# Mutating a nanobody against ribonuclease VapC

An asparagine near the end of a helix marks this site on ribonuclease VapC from Verrucomicrobiota. Beside it lie leucines, a phenylalanine and a stretch of exposed backbone.

Target sequence: MVCADSSLLLKLYLREPETPAALAALNNVAGPVIFTPLHRLEIVNAIRRNLASQRIHRRQAQSALQTLRSDLRSGFYLQPPLDWTRVFQRAHQLSRKHARRLLVRSLDLLHVALALELGATEFLTFDDRQKQTASAEGLKVAP

Starting nanobody: EVQLVESGGGVVQPGGSLRLSCVASRILSAIQPMAWYRQTPGNQRDWLATIEGLDETTYADSVKGRFTVSRDNAKNTVYLQMNSLRPEDTALYYCRDEVNDYWGQGTLVTVSS

Here is the predicted structure of the unmutated complex.
Amino acid sequence: MVCADSSLLLKLYLREPETPAALAALNNVAGPVIFTPLHRLEIVNAIRRNLASQRIHRRQAQSALQTLRSDLRSGFYLQPPLDWTRVFQRAHQLSRKHARRLLVRSLDLLHVALALELGATEFLTFDDRQKQTASAEGLKVAP
Amino acid sequence: EVQLVESGGGVVQPGGSLRLSCVASRILSAIQPMAWYRQTPGNQRDWLATIEGLDETTYADSVKGRFTVSRDNAKNTVYLQMNSLRPEDTALYYCRDEVNDYWGQGTLVTVSS
């Protein structure tokens, strides 16, 4: 199983210069890509905010949401059940262990915590501090 | 690693139709650009059609109006519908992953009477 930061997954639905690198990383992983209610909230909210700020047009926002819906239906994503109490407990453990030295933010820790709780083996992000946190916990990081 | 397998090639008479399929070994996001190419002996592979997203398609002039590329993400499959086939369409047809530059083994189409 593979977990990815929401900002990396967002690049699939709102194109950025890093989109080819995100696709390449997602295509080279061993196993399914995890999608959680946290990813849904962050990705959908980001699309809404981009529309509200006029960074994208209504048609682009509709296309992004339609494509996300298609990937959820096709089985591109795995949507496992998650014990969020345990995820937050693990996030607190990561905070105690890493936050002072690596200056990681709470949401960055939460994404690593959910990956560990689900038994993911790989963690995809463009964020260097998140990579260092995930790598220190034994996750294979990319890109 | 993504592996691609083409199928649906065969022998058909001029004016006939065939539908080619390409299945990826991993389920791909709908935004993954996928393309069809063909090759005759002694020649380079010629680009025919590309699909990106759910329905964003482009075509080479030589096949525009006769060939249609499509995808069914529920089946993890890209299709090439070929109509009004001509003897000059005889070739080995390839599916390509445009992100990783990976090719299938190809499927042979022969158009002859």
């Amino acid at each position: 199983m593979v977990c990815a930061d929401s900002s990396l997954l967002l690049k699939l639905y709102l194109r950025e210069p890093e989109t080819p690198a995100a696709l390449a990383a997602l295509n080279n992983v061993a196993g399914p890509v995890i999608f959680t209610p946290l990813h849904r909230l962050e990705i959908v909210n980001a699309i809404r905010r981009n529309l509200a700020s006029q960074r994208i047009h209504r048609r682009q926002a509709q296309s992004a949401l339609q494509t996300l819906r298609s990937d959820l239906r096709s089985g591109f994503y795995l949507q496992p059940p998650l014990d969020w109490t345990r995820v937050f407990q693990r996030a607190h453990q990561l905070s105690r262990k890493h936050a002072r030295r690596l200056l990681v933010r709470s949401l960055d820790l939460l994404h690593v915590a959910l990956a560990l709780e689900l038994g993911a083996t790989e963690f995809l992000t463009f964020d260097d501090r998140q990579k260092q946190t995930a790598s220190a916990e034994g996750l294979k990081v990319a890109p | 690693e993504v592996q691609l397998v083409e199928s649906g090639g065969g022998v058909v008479q001029p004016g006939g139709s065939l539908r080619l399929s390409c299945v990826a070994s991993r389920i791909l996001s709908a935004i993954q650009p996928m393309a069809w190419y063909r090759q005759t002996p002694g020649n380079q592979r010629d680009w025919l059609a590309t699909i990106e997203g759910l329905d964003e398609t482009t075509y080479a002039d030589s096949v525009k109006g006769r060939f249609t590329v499509s995808r069914d993400n529920a089946k993890n499959t890209v299709y090439l519908q070929m109509n009004s086939l001509r003897p000059e369409d005889t070739a080995l047809y390839y599916c390509r992953d445009e992100v990783n530059d990976y090719w299938g083994q190809g499927t042979l189409v022969t158009v002859s009477s």

Residues are numbered sequentially along each chain, without an antibody numbering scheme. All structures and binding effects described here were computed, and however plausible, none was measured. A script chose the mutations and applied them to the working design, the best sequence at that point.

## Design 1: L28P, P33A and L54V

In the nanobody's CDR1, L28 grazed target N27, D71 and F76, and P33 grazed target L23. In CDR2, L54 packed against target Q66.

Predicted affinity decreased sharply, and no reliable pose emerged. Adding one proline and removing another may have reshaped CDR1, although the shorter valine could also have mattered.

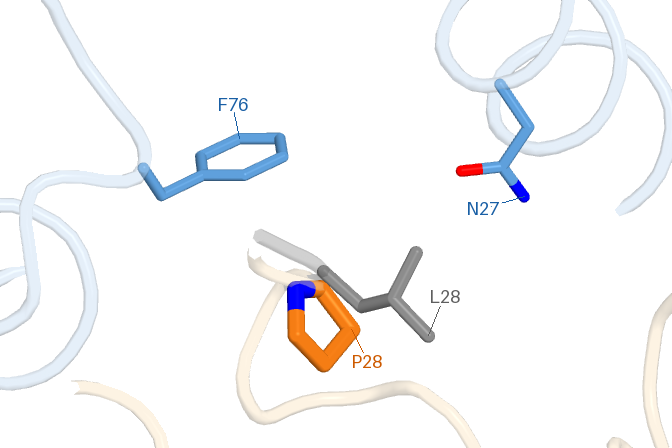
L28P near target N27 and F76, with the old side chain gray, the new one orange and target residues blue. Only one of the repeated predictions is pictured each time, with dashes for its possible hydrogen bonds; only those that persist from model to model count as bonds in the text.

## Design 2: R26Y and L54Y

R26, in CDR1, donated hydrogen bonds to the backbone of target N27, V29 and G31, while L54 rested on target Q66.

The double tyrosine variant ranked far worse and could not be placed with confidence. Backbone carbonyls near a helix end suit a flexible, positively charged donor, a role tyrosine probably could not fill.

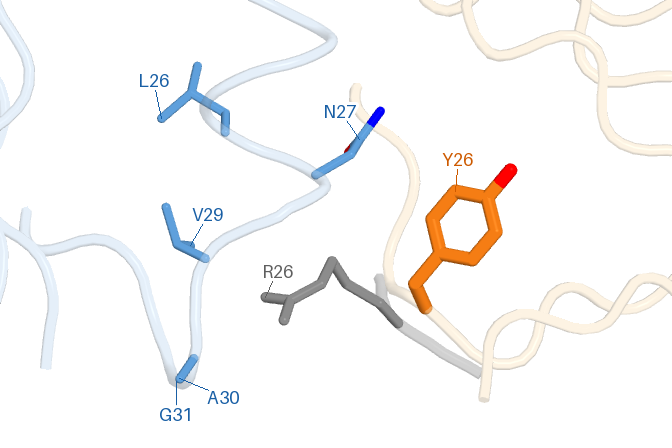
R26Y beside target L26, N27, V29, A30 and G31.

## Design 3: R26H, D97Y and N100M

The backbone-binding R26 changed along with two CDR3 residues: D97, which brushed target N27, and N100, which brushed target A24, N27 and N28.

The calculation disfavored this combination and gave no dependable pose. Histidine is shorter than arginine and mostly neutral, so it may have served the carbonyls poorly.

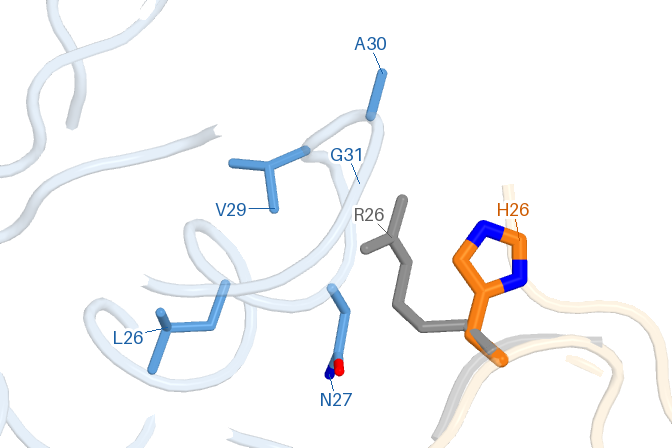
R26H with target L26, N27 and V29 through G31.

## Design 4: S29Y and I31L

In CDR1, S29 hydrogen-bonded to target D71 and packed on target F76. I31 lay against target L12 and L23.

The variant scored far below the working design, and its placement was uncertain. Tyrosine may have been too large for the serine's space, or leucine's different branching may have spoiled the hydrophobic fit.

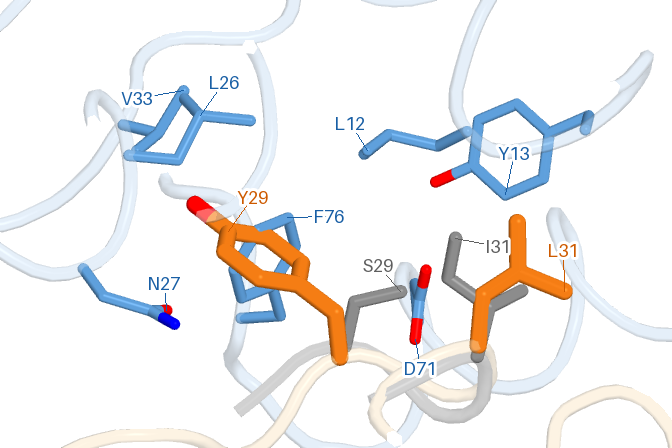
I31L and S29Y laid onto the earlier design's pose, near target L12, D71 and F76.

## Design 5: R26Y, L28T and S29T

These CDR1 mutations replaced R26, bonded to the target backbone, the lightly touching L28, and S29, the partner of target D71 and F76.

The design underperformed badly in silico, without a credible pose. It shared R26Y with design 2, which made the loss of arginine a suspect, though neither design isolated it.

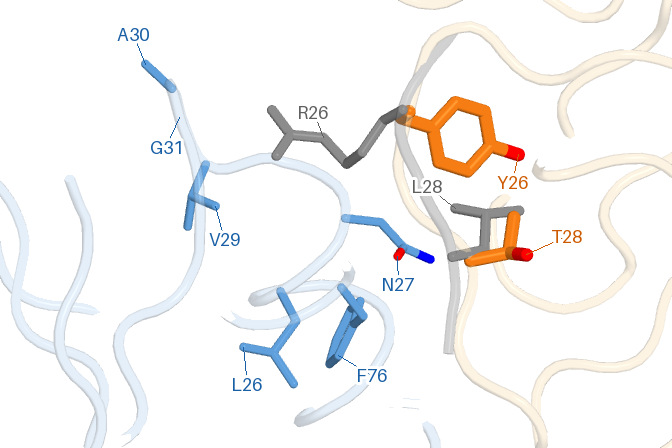
R26Y and L28T laid onto the earlier design's pose, near target N27, V29, G31 and F76.

## Design 6: I27F and L54A

The nanobody's I27 packed on the target loop region formed by S74, G75 and F76, and L54 met target Q66.

Predicted affinity decreased, and the binding mode was unresolved. A rigid ring may have fitted that loop poorly, while alanine offered little surface for packing.

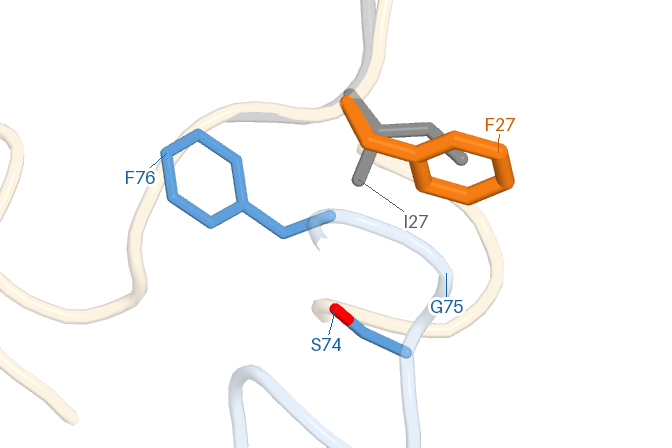
I27F against target S74, G75 and F76.

## Design 7: A30R, Q32W and E52Q

In CDR1, A30 bonded through its backbone to target D71, and Q32 hydrogen-bonded to target N27. In CDR2, E52 formed a salt bridge with target R15.

This design ranked worse and yielded no trustworthy pose. Two bulky side chains could have crowded CDR1, and glutamine also removed the charge facing the target's arginine.

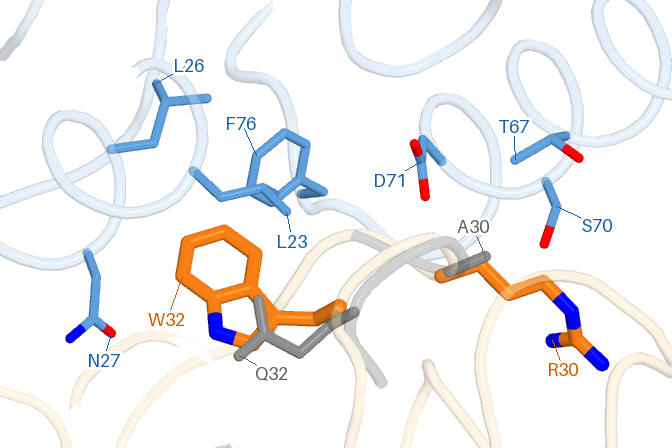
Q32W and A30R among target L23, N27, S70, D71 and F76.

## Design 8: R26M and S29N

R26 held the target backbone, and S29 touched target D71 and F76.

The pair was strongly disfavored by the calculation, which settled on no pose. Methionine has length but cannot donate side-chain hydrogen bonds, and asparagine may have fitted poorly in place of serine. The starting nanobody remained the working design.

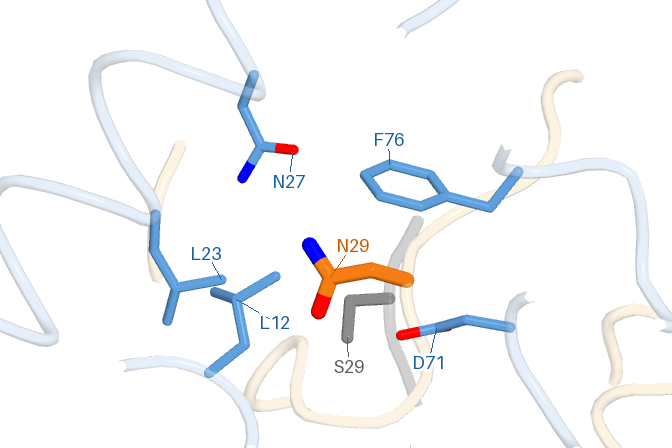
S29N near target L12, L23, D71 and F76.

## Design 9: R26K and N100S

R26 bonded to the backbone of target N27, V29 and G31, whereas N100 barely reached the target.

Predicted affinity increased, and both mutations were carried forward. K26 bonded to the backbone of target L26, N27 and V29 and packed on N27; S100 made no consistent contact. Lysine's compact charged tip may have nestled better among the carbonyls, but the two mutations were not tested separately.

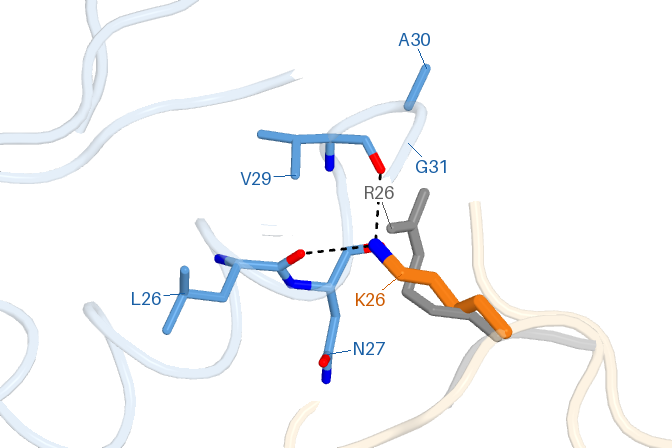
R26K beside target L26, N27, V29, A30 and G31.

## Design 10: E52I and V99I

E52 formed its salt bridge with target R15, and V99, in CDR3, packed on target L23 and A24.

The variant scored above the working design and replaced it. I99 kept valine's contacts and also reached target P20, while I52 only grazed R15. Elsewhere, L54 gained packing on target S70, and framework N73 gained hydrogen bonds to the S70 backbone and D71. Fuller coverage of the nonpolar helix face plausibly helped, and the salt bridge from position 52 appeared dispensable.

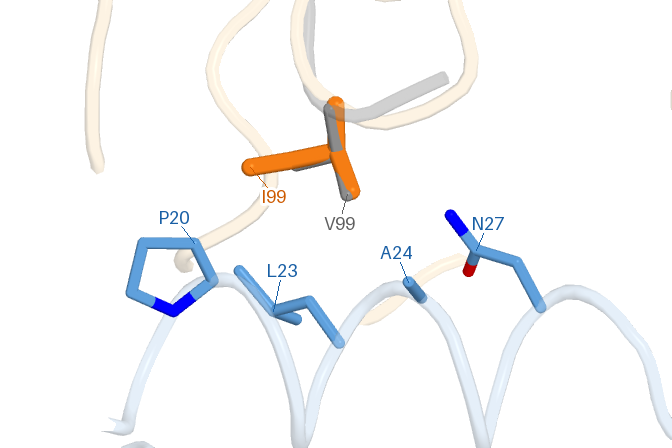
V99I against target P20, L23, A24 and N27.

## Design 11: K26R, I52E and S100T

Two reversions accompanied a change in CDR3. In the working design, K26 bonded to the target backbone, I52 grazed target R15, and S100 now hydrogen-bonded to target N27.

The result ranked far worse. R26 resumed its original backbone bonds, but E52 did not recover its salt bridge, and T100 only brushed target N27 and N28. The contacts recently gained by L54 and N73 also vanished. These scattered losses may have added up, so arginine alone could not be blamed.

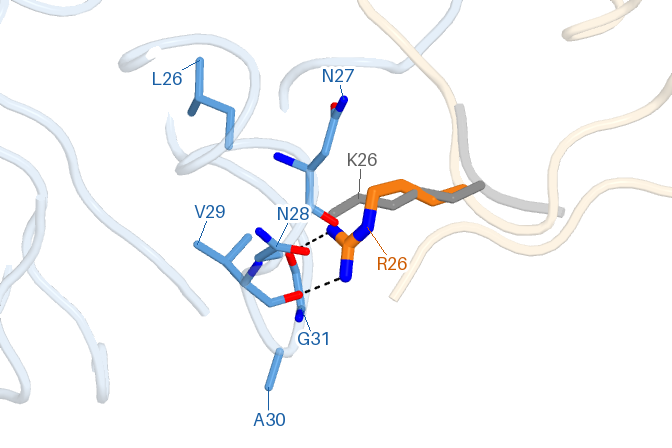
K26R with target L26 through G31.

## Design 12: I27L and Y102T

I27 packed on target S74, G75 and F76, and Y102, in CDR3, grazed target N28.

Predicted affinity was essentially unchanged, and neither mutation was kept. The nanobody's L27 retained G75 and F76 but lost S74, T102 made no lasting contact, and K26 gained packing on target N27. The target loop seemed to tolerate either aliphatic isomer.

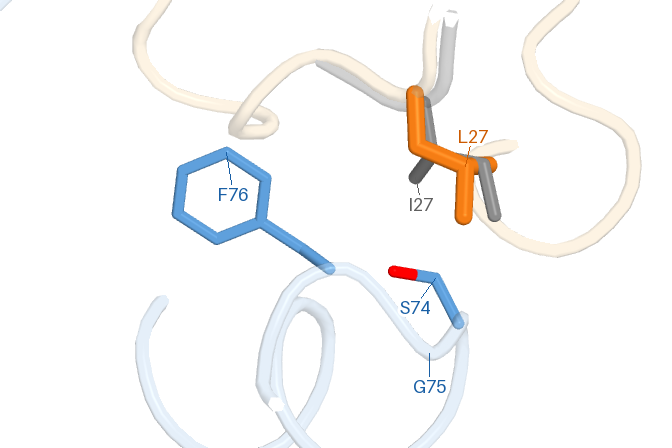
I27L against target S74, G75 and F76.

## Design 13: K26T and I27T

K26 bonded to the backbone of target L26, N27 and V29, and its neighbor I27 covered target S74 through F76.

This design fell far below the working design in the ranking. T27 still packed on the same residues, but T26 lost contact with the target. Threonine's inability to reach the carbonyls was the likelier cause, though added polarity at position 27 may have contributed.

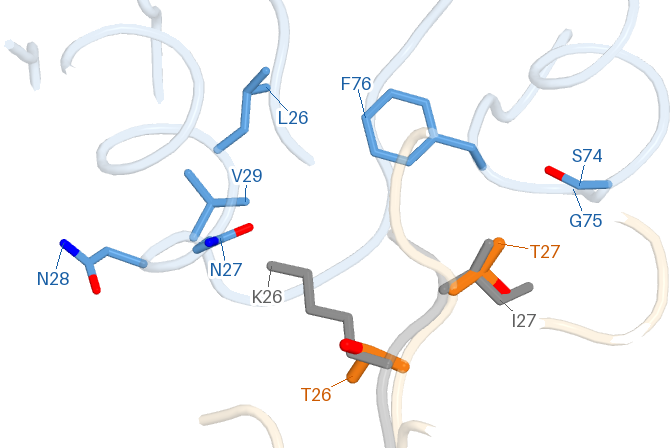
I27T and K26T near target L26 through V29 and S74 through F76.

## Design 14: S29P, I52T and E56D

S29 contacted target D71 and F76, and I52 grazed target R15. E56, in CDR2, formed a salt bridge with that arginine.

The variant underperformed in silico. P29 kept the packing on F76 without the bond to D71, T52 grazed R15, and D56 lost contact. D97 gained a hydrogen bond to target N27, while N73 lost its bonds to the target's S70 backbone and D71. Aspartate was probably too short to sustain the salt bridge.

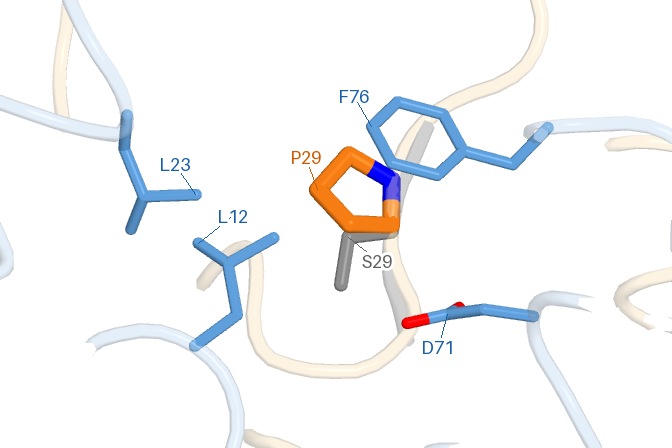
S29P near target L12, L23, D71 and F76.

## Design 15: S29P, Q32M and T58K

S29 bonded to target D71 and packed on F76, Q32 bonded to target N27, and T58, in CDR2, had no consistent target contact.

The calculation favored this variant, which became the working design. P29 packed on F76, M32 packed on target L23, and K58 stayed clear of the target. K26 gained packing on target N27 and D97 bonded to it, while the extra contacts L54 and N73 had made in design 10 disappeared.

Methionine may have extended the hydrophobic patch, and proline may have steadied CDR1, but neither was isolated. Because design 14 also carried S29P, the differing outcomes pointed to the accompanying mutations.

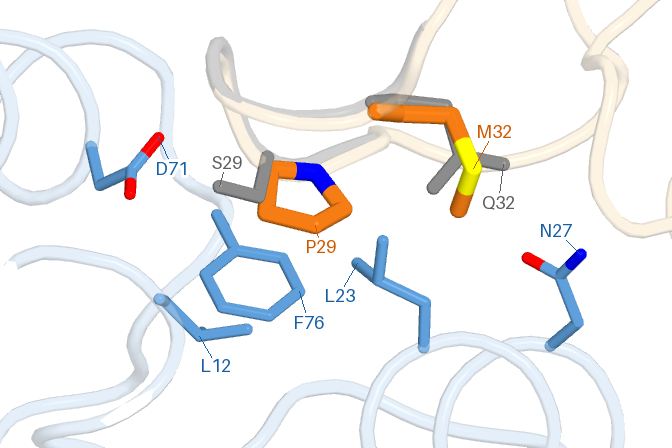
S29P and Q32M among target L12, L23, N27, D71 and F76.

## Design 16: K26Q and M32I

K26 bonded to the target backbone and packed on target N27, while M32 lay against target L23.

Predicted affinity decreased steeply. Q26 made no stable contact, and I32 barely reached L23. Framework V2 lost target N27 and I99 lost target P20, although L54 regained target S70. Neutral glutamine apparently could not replace lysine, and branched isoleucine probably lacked methionine's reach.

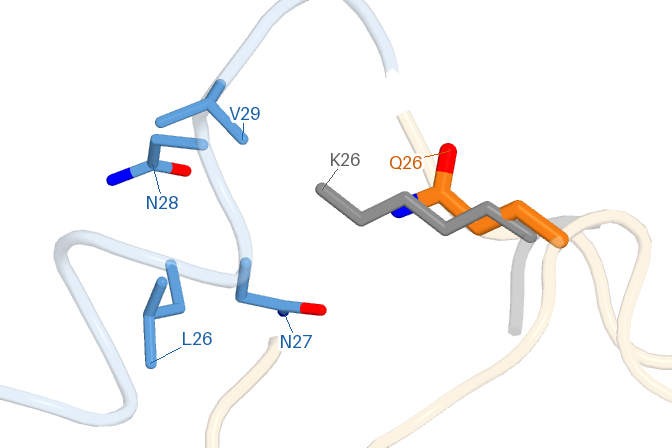
K26Q beside target L26, N27, N28 and V29.

## What the target favors

Design 15 was the best overall, ranking far better than the start with a confidently modelled interface. It carried R26K, S29P, Q32M, E52I, T58K, V99I and N100S.

Final nanobody: EVQLVESGGGVVQPGGSLRLSCVASKILPAIMPMAWYRQTPGNQRDWLATIIGLDETKYADSVKGRFTVSRDNAKNTVYLQMNSLRPEDTALYYCRDEISDYWGQGTLVTVSS

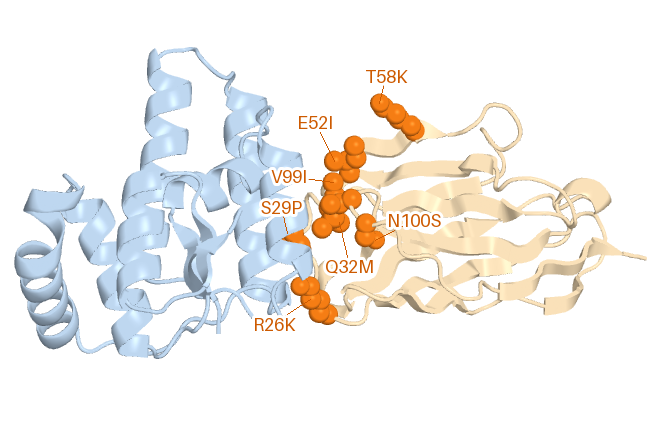
The final complex, with the target pale blue, the nanobody pale orange and side chains that differ from the start as orange spheres.

The predictions favor a long, positively charged donor at nanobody position 26, preferably lysine, facing the backbone of target L26, N27 and V29. Every design with another residue than lysine or arginine there ranked worse, although each also carried other mutations.

They also favor nonpolar coverage from the nanobody: isoleucine or leucine at 27 and proline at 29 against target F76, isoleucine at 31 against target L12 and L23, methionine at 32 against L23, and isoleucine at 99 along target P20, L23 and A24. Polar contacts complete the modelled interface, with nanobody E56 reaching target R15, D97 bonding to target N27, N73 to target S70, and the A30 backbone to target D71.

The calculations argue against removing the charge at nanobody position 26, shortening E56, or introducing aromatic bulk into CDR1. Since mutations always came in groups, these preferences remain inferences.